# Mutating a nanobody against CsgC

The starting design is a 116-residue nanobody modelled on the curli assembly protein CsgC from Alcaligenaceae. It lies across the target's strands and reaches a neighbouring loop.

Target sequence: MNVDADIQVWLETVAGTQPSVIVPYVQSAGGGPLHYEIQAVREGPQGRAVIRQGSNVTLAAGKPTALSNMAISRNSGETCDIVIFITGKEGSLPESGRSYQFPCPD

Starting nanobody: EVQLVESGGGLVQAGGSLGLSCSASGLTFSLVLMGWYRQAPGKQREFVARITSGGSTSYADTVKGRFTISRDNAKNTVYLQMNSLKPEDTAVYYCSSLDFLAQEYWGQGTLVTVSS

In silico complex, binder last:
């Protein structure tokens, strides 16, 4: 399956969590298997910190699927970005993949 | 093999401008986070700027408003436009990448010297 324009990706933040917990969601009209990688990248005076999670998931056509959640903490003055990569099947080369960027929760 | 090759460094007068570029090969450029770091003699390497695969940018406070990071995915190249340069900007500037599996790659660096 091509991971082009019929893939939707968004984040929800779980209220009241500390550190903030995000839950990424993905939906595709056609469904099918995909691989995802989630990165939270922080930059600050002491350098870069990266949290990475990834797995395979099979989407049900037209229905939202929750991906692995992630707890995000950051120090004052750090930059923080979340990037979600959607690629084809596990083991596929990444040239057909797409990335989706989100701000980190406060 | 991943290669990051910086270019554009040189000598420039304070108040001047300089553009750096970094060509990347051996990676899927549209899926990498790219960044610039710098290291002055006797100092720790410090963050300058980064740009995510989707084009979101972030800057160190010391360069905000003066430096602009950008990318051209068709050319596998990331740029750093440096304006209003100060002697404190003198450093070796390094291009970096972080791929979708969180592997880090670094270039060899390009020297920028800002004279008063």
């Amino acid at each position: 399956m091509n991971v082009d324009a019929d893939i939707q990706v968004w984040l929800e933040t779980v209220a009241g969590t500390q550190p903030s917990v995000i839950v990424p969601y993905v939906q595709s009209a056609g469904g099918g298997p995909l691989h995802y990688e989630i990165q939270a990248v922080r930059e600050g005076p002491q350098g870069r910190a990266v949290i990475r999670q990834g797995s395979n998931v099979t989407l049900a056509a037209g229905k939202p699927t929750a991906l692995s959640n992630m707890a995000i903490s950051r120090n004052s003055g750090e930059t923080c970005d979340i990037v979600i990569f959607i690629t084809g099947k596990e083991g596929s080369l990444p040239e057909s993949g797409r990335s989706y960027q989100f701000p980190c929760p406060d | 093999e991943v290669q990051l090759v910086e270019s554009g460094g040189g000598l420039v007068q304070a108040g001047g401008s300089l553009g750096l570029s970094c060509s990347a090969s051996g990676l899927t450029f549209s899926l990498v986070l790219m960044g610039w770091y710098r290291q002055a003699p006797g100092k720790q390497r410090e963050f300058v700027a980064r740009i995510t695969s989707g084009g979101s940018t972030s800057y160190a406070d010391t360069v905000k408003g003066r430096f602009t990071i950008s990318r051209d995915n068709a050319k596998n190249t990331v740029y750093l436009q440096m304006n209003s340069l100060k002697p404190e900007d003198t450093a070796v500037y390094y291009c970096s990448s972080l791929d979708f599996l969180a592997q880090e790659y670094w270039g060899q660096g390009t020297l920028v010297t800002v004279s008063s």

Numbering runs sequentially along each chain and follows no antibody scheme. Every structure and binding outcome here is a prediction from modelling, not a measurement.

In CDR1, T28 and L31 rest on the target's P94, and L31 also meets its F85. In CDR2, R50 forms a salt bridge with target D81, T52 lies against target D81 and V83, and S53 hydrogen-bonds to target S99 and Q101. CDR3 bonds through its backbone to target Q39 and R52, while its E104 pairs with target R48. Framework residues Y37 and F47 meet target E43. This design is the first running best.

## L101Y

The L101Y variant's predicted affinity for the target decreases. In CDR3, L101 lies against target E37 and R52 and bonds to R52 through its backbone. The tyrosine candidate has no reliable pose, so contacts cannot explain the loss, and leucine stays.

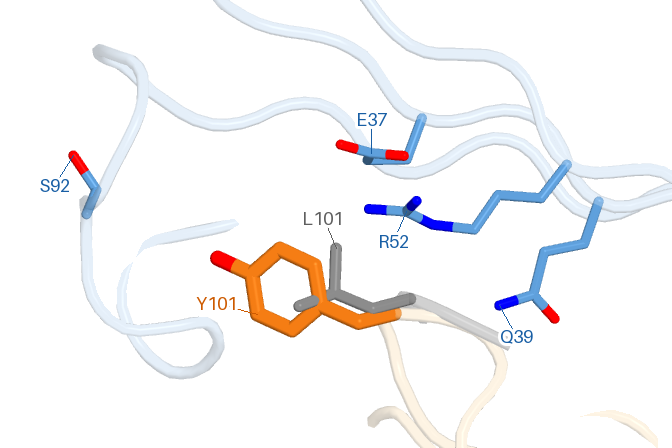
L101Y near target E37, Q39, R52 and S92, with the old side chain gray, the new one orange and target residues blue. The close-ups each come from a single predicted structure, whose polar contacts are dashed; the text follows the consensus of the predictions, so the two can differ.

## L101N

The L101N variant should bind far less tightly than the running best. Again the model cannot place the binder with confidence. Asparagine is shorter and more polar than leucine, and may cover the hydrocarbon stems of target E37 and R52 poorly. Leucine is retained.

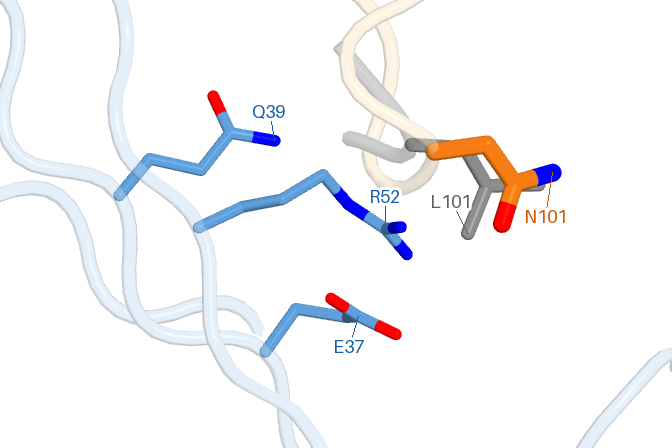
L101N beside target E37, Q39 and R52.

## R50L

Following R50L, the binder is expected to bind much less tightly. R50 in CDR2 touches target E43, hydrogen-bonds to T79 and pairs with D81. No dependable pose emerges for leucine, which plausibly fails to replace a positive charge between two acidic residues. Arginine remains.

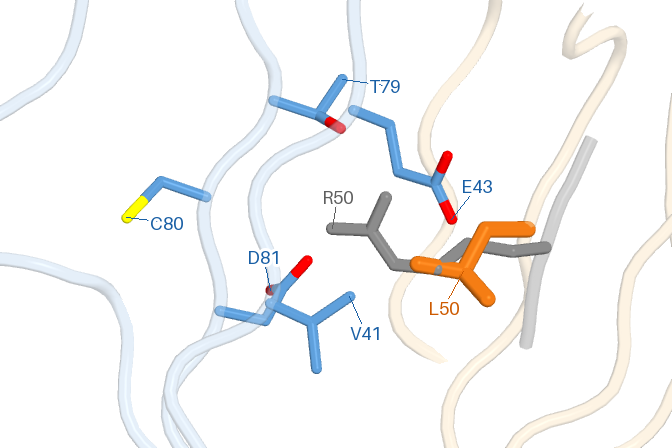
R50L with target V41, E43, T79 and D81.

## A102F

If A102F is introduced, predicted binding weakens sharply. This CDR3 alanine sits against target R52, and the phenylalanine candidate finds no trustworthy pose. A large ring may simply not fit where a methyl group does, so the mutation is dropped.

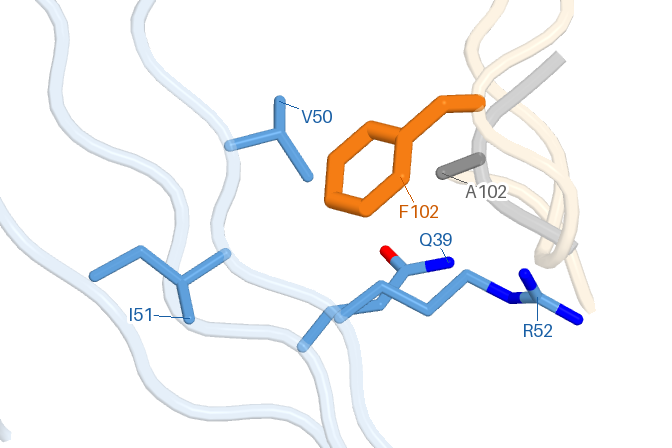
A102F near target Q39, V50 and R52, with the variant laid onto the earlier design's pose.

## T52A

T52A presumably makes the binder superior to the running best. Threonine lies against target D81 and V83, whereas alanine meets S99, Y100 and Q101 on another strand.

The wider interface shifts too. The binder's L31 gains contact with target T87 and a backbone hydrogen bond to S99, and its L33 moves from target V41 to V83. Its R50 and S58 stop packing against target E43 and T79, respectively. The smaller side chain seems to let the binder settle differently, and T52A is carried forward.

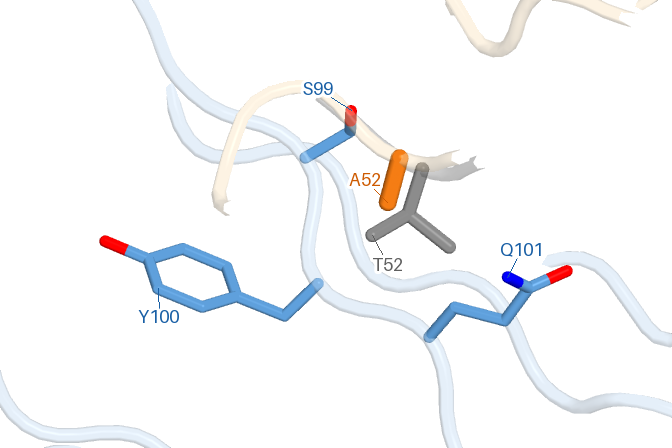
T52A against target S99, Y100 and Q101, with the old binder laid onto the new pose.

## F100P

When you put F100P into CDR3, predicted affinity rises. Proline gives up phenylalanine's contact with target P94 but keeps E37, F85 and the backbone hydrogen bond to Q39. Next door, the binder's L101 picks up a backbone bond to target R52 and contact with G91. Replacing the bulky ring may help the loop seat itself. F100P joins the running best.

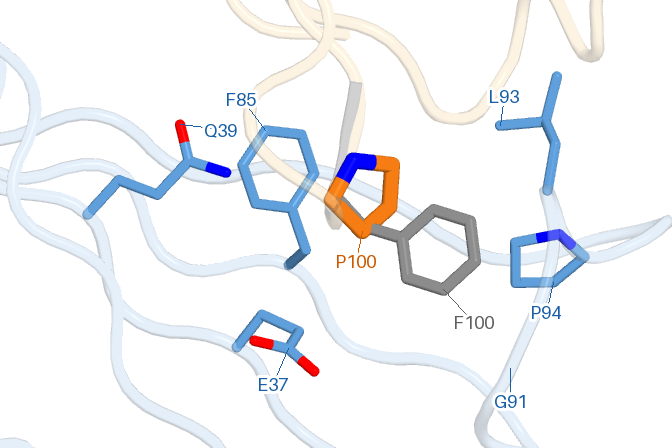
F100P among target E37, Q39, F85 and P94.

## E104T

The E104T variant's computed affinity drops steeply. E104 in CDR3 lies along target R48 and forms a salt bridge with it, while the threonine candidate has no convincing pose. A short, neutral side chain cannot supply that charge pairing, which is the likely cost. Glutamate stays.

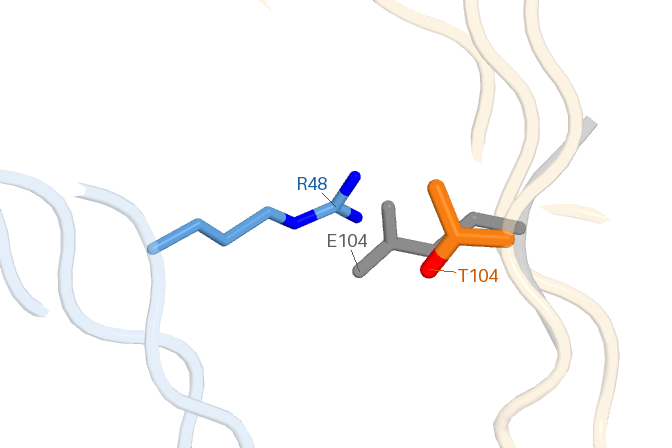
E104T next to target R48.

## L31H

The L31H variant should bind much more weakly than the running best. Leucine nestles among target F85, T87, P94, G97 and R98, with its backbone bonded to S99. Histidine only grazes F85 and R98.

Elsewhere, the binder's T28 loses its hydrogen bond to the target's P94 backbone, and L101 loses its R52 bond and G91 contact. A flat, polar ring apparently suits this partly hydrophobic patch poorly, so leucine is kept.

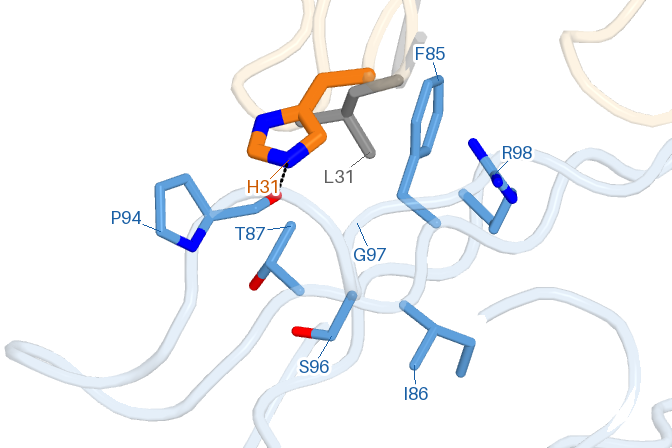
L31H among target F85, T87, P94, G97 and R98.

## P100D

Following P100D, the binder is predicted to bind about as tightly as the running best. Aspartate preserves proline's contacts with target E37 and F85 and the backbone bond to Q39. The binder's T28 and L31 lose their links to target P94, and L101 its bond to R52, with little net effect.

Since aspartate matches proline, compact size may matter more here than proline's rigidity. The running best keeps P100.

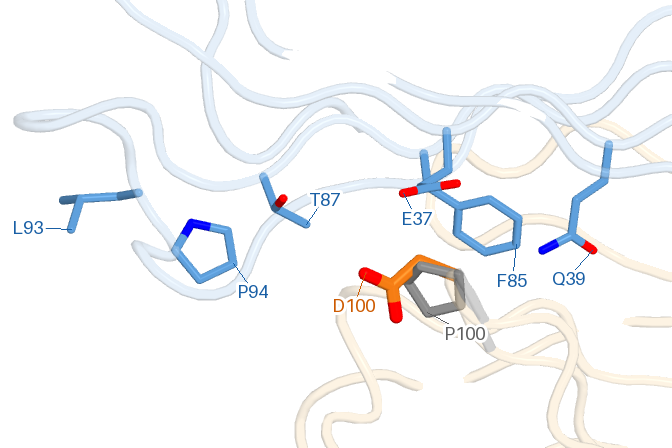
P100D near target E37, Q39, F85 and P94.

## A102G

If A102G is introduced, binding is expected to weaken greatly. Alanine now only brushes target Q39, V50 and R52, and glycine brushes Q39 and R52. The binder's Q44 gains contact with target P45, but T28 loses its bond to P94, and L31 comes off F85 and P94.

The small local change hardly explains so large a loss, though glycine may loosen CDR3. With both larger and smaller replacements faring badly, alanine remains.

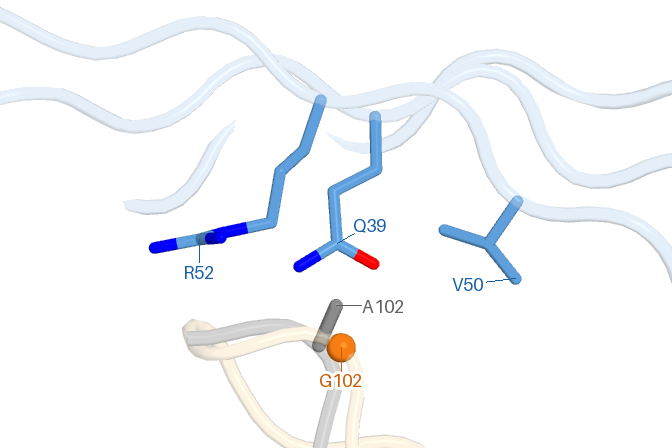
A102G beside target Q39, V50 and R52.

## S53G

S53G presumably gives a tighter binder than the running best. This CDR2 serine hydrogen-bonds to target S99 through both its backbone and its hydroxyl, and glycine keeps only the backbone bond. The contacts do not explain the gain, though glycine may accommodate the loop's turn with less strain. S53G is carried forward.

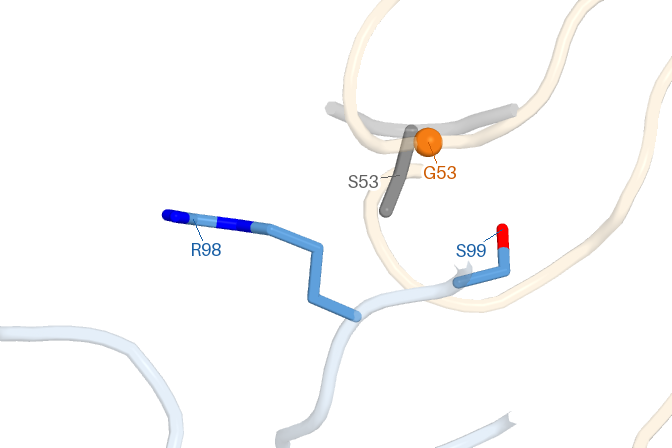
S53G by target R98 and S99.

## T28R

When you put T28R into CDR1, modelled affinity falls. Threonine bonds to the backbone of target P94 and rests on S96, whereas arginine merely skims T87 and P94. The binder's L31, R50 and D99 also lose packing against target P94, V41 and S92, respectively. A short hydroxyl-bearing side chain seems to fit this loop better than a long charged one, and threonine stays.

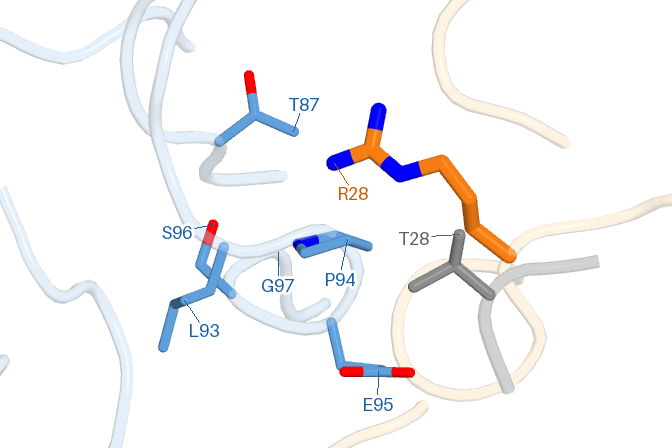
T28R near target T87, P94 and S96.

## L101Y with A52, G53 and P100 in place

The L101Y variant's predicted affinity is roughly maintained. Leucine now contacts target R52, G91 and S92. Tyrosine keeps those contacts, adds E37 and trades the backbone bond to R52 for a hydrogen bond to the G91 backbone. The binder's D99 stops packing against target S92.

The same mutation lowered predicted affinity in the starting design, so its effect evidently depends on the surrounding residues. With no clear gain, L101 is retained.

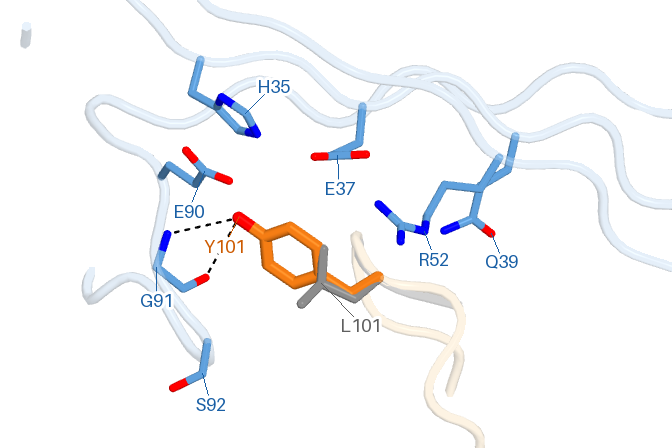
L101Y with target E37, R52, G91 and S92.

## T57A

The T57A variant should bind about as well as the running best. Threonine and alanine both make only glancing contact with target Q101, so this CDR2 side chain probably contributes little. The mutation is not adopted.

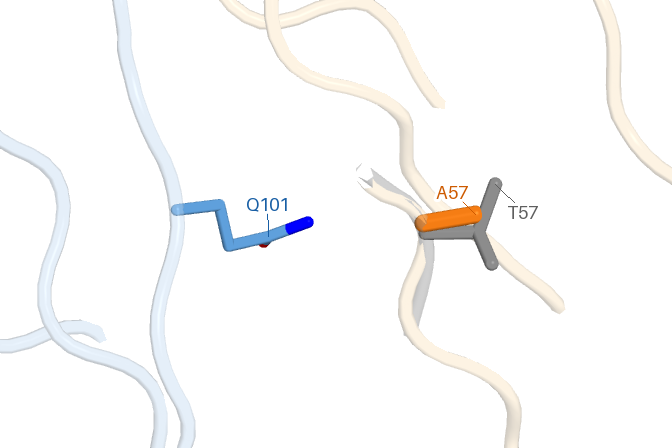
T57A near target Q101.

## Y59D

Following Y59D, the binder is expected to hold the target about as tightly as before. This CDR2 tyrosine scarcely reaches target T79, and aspartate makes no lasting contact. Even a large change in chemistry seems to matter little this far out. Y59 stays.

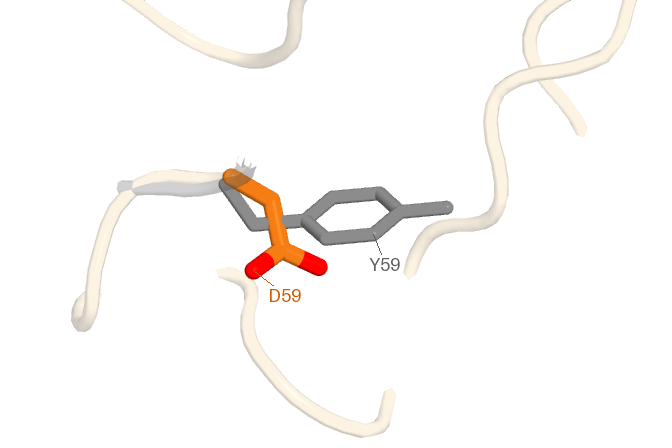
Y59D, with no target residue close enough to be drawn.

## G54D

If G54D is introduced into CDR2, predicted binding improves. Aspartate preserves glycine's backbone-to-backbone hydrogen bond with target S99 and adds packing against S99 and Y100. The binder's G53 gains a backbone-to-backbone bond with S99 as well.

No salt bridge appears, so the benefit more likely comes from added contact and a better-seated turn than from charge. G54D enters the running best.

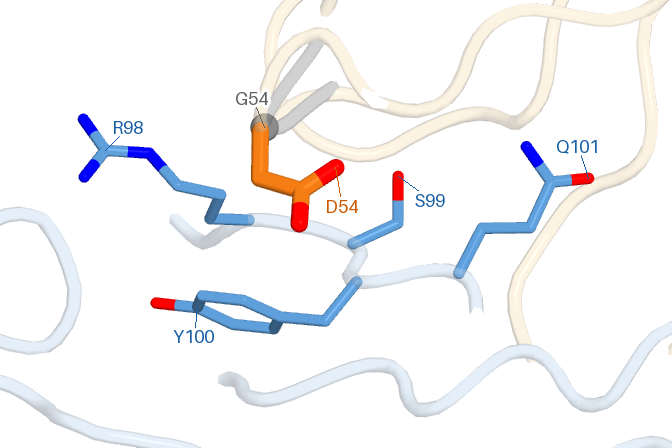
G54D alongside target R98, S99, Y100 and Q101.

## S58V

S58V presumably leaves the binder on par with the running best. This CDR2 serine hydrogen-bonds to target D81, while valine instead lies against T79, D81 and Q101. The binder's D54 and S56 gain hydrogen bonds to target Q101, and P100 gains contact with S92.

In exchange, A52 and S56 stop packing against target S99 and Q101, respectively, and G53 loses its backbone-to-backbone bond with S99. These changes appear to cancel, and serine is kept.

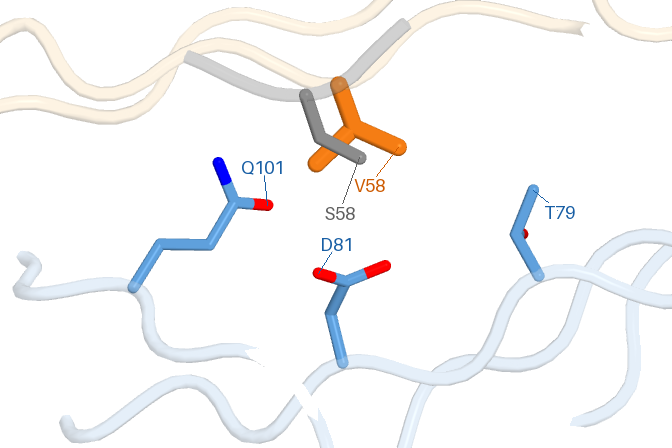
S58V against target T79, D81 and Q101.

## The final design

The best design overall carries T52A, S53G, G54D and F100P. It is predicted to bind far better than the starting design, and its interface is modelled with confidence.

Final nanobody: EVQLVESGGGLVQAGGSLGLSCSASGLTFSLVLMGWYRQAPGKQREFVARIAGDGSTSYADTVKGRFTISRDNAKNTVYLQMNSLKPEDTAVYYCSSLDPLAQEYWGQGTLVTVSS

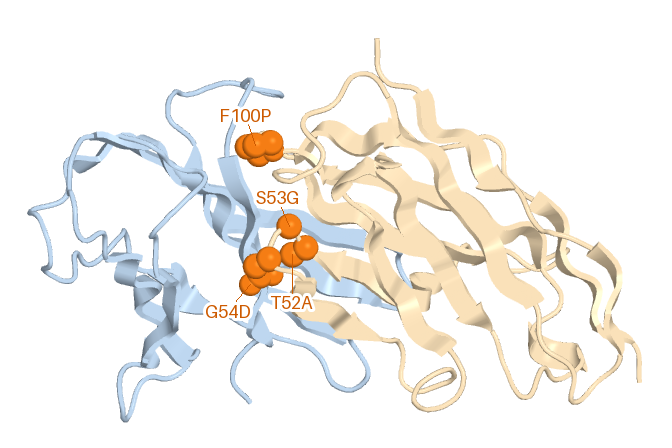
The final complex, with the target pale blue, the binder pale orange and side chains that differ from the start as orange spheres.

## What CsgC wants from a binder

The predictions favor charge partners on the target's strands: binder R50 between target E43 and D81, and binder E104 against target R48. They also favor leucine at binder position 31, in the patch around target F85 and P94, with T28 bonding to the nearby loop backbone.

Along target S99 to Q101, the models prefer a closely fitting CDR2, with small residues at 52 and 53, aspartate at 54 and backbone hydrogen bonds to S99. In CDR3 they favor a compact residue at 100, leucine at 101 and alanine at 102, near target E37, Q39 and R52. Tyrosine at 101 is tolerated only in the later design. Binder positions 57, 58 and 59 accept the substitutions tried without a clear gain.

The predictions argue against removing the charge at 50 or 104, placing histidine at 31, arginine at 28 or asparagine at 101, and replacing A102 with either phenylalanine or glycine.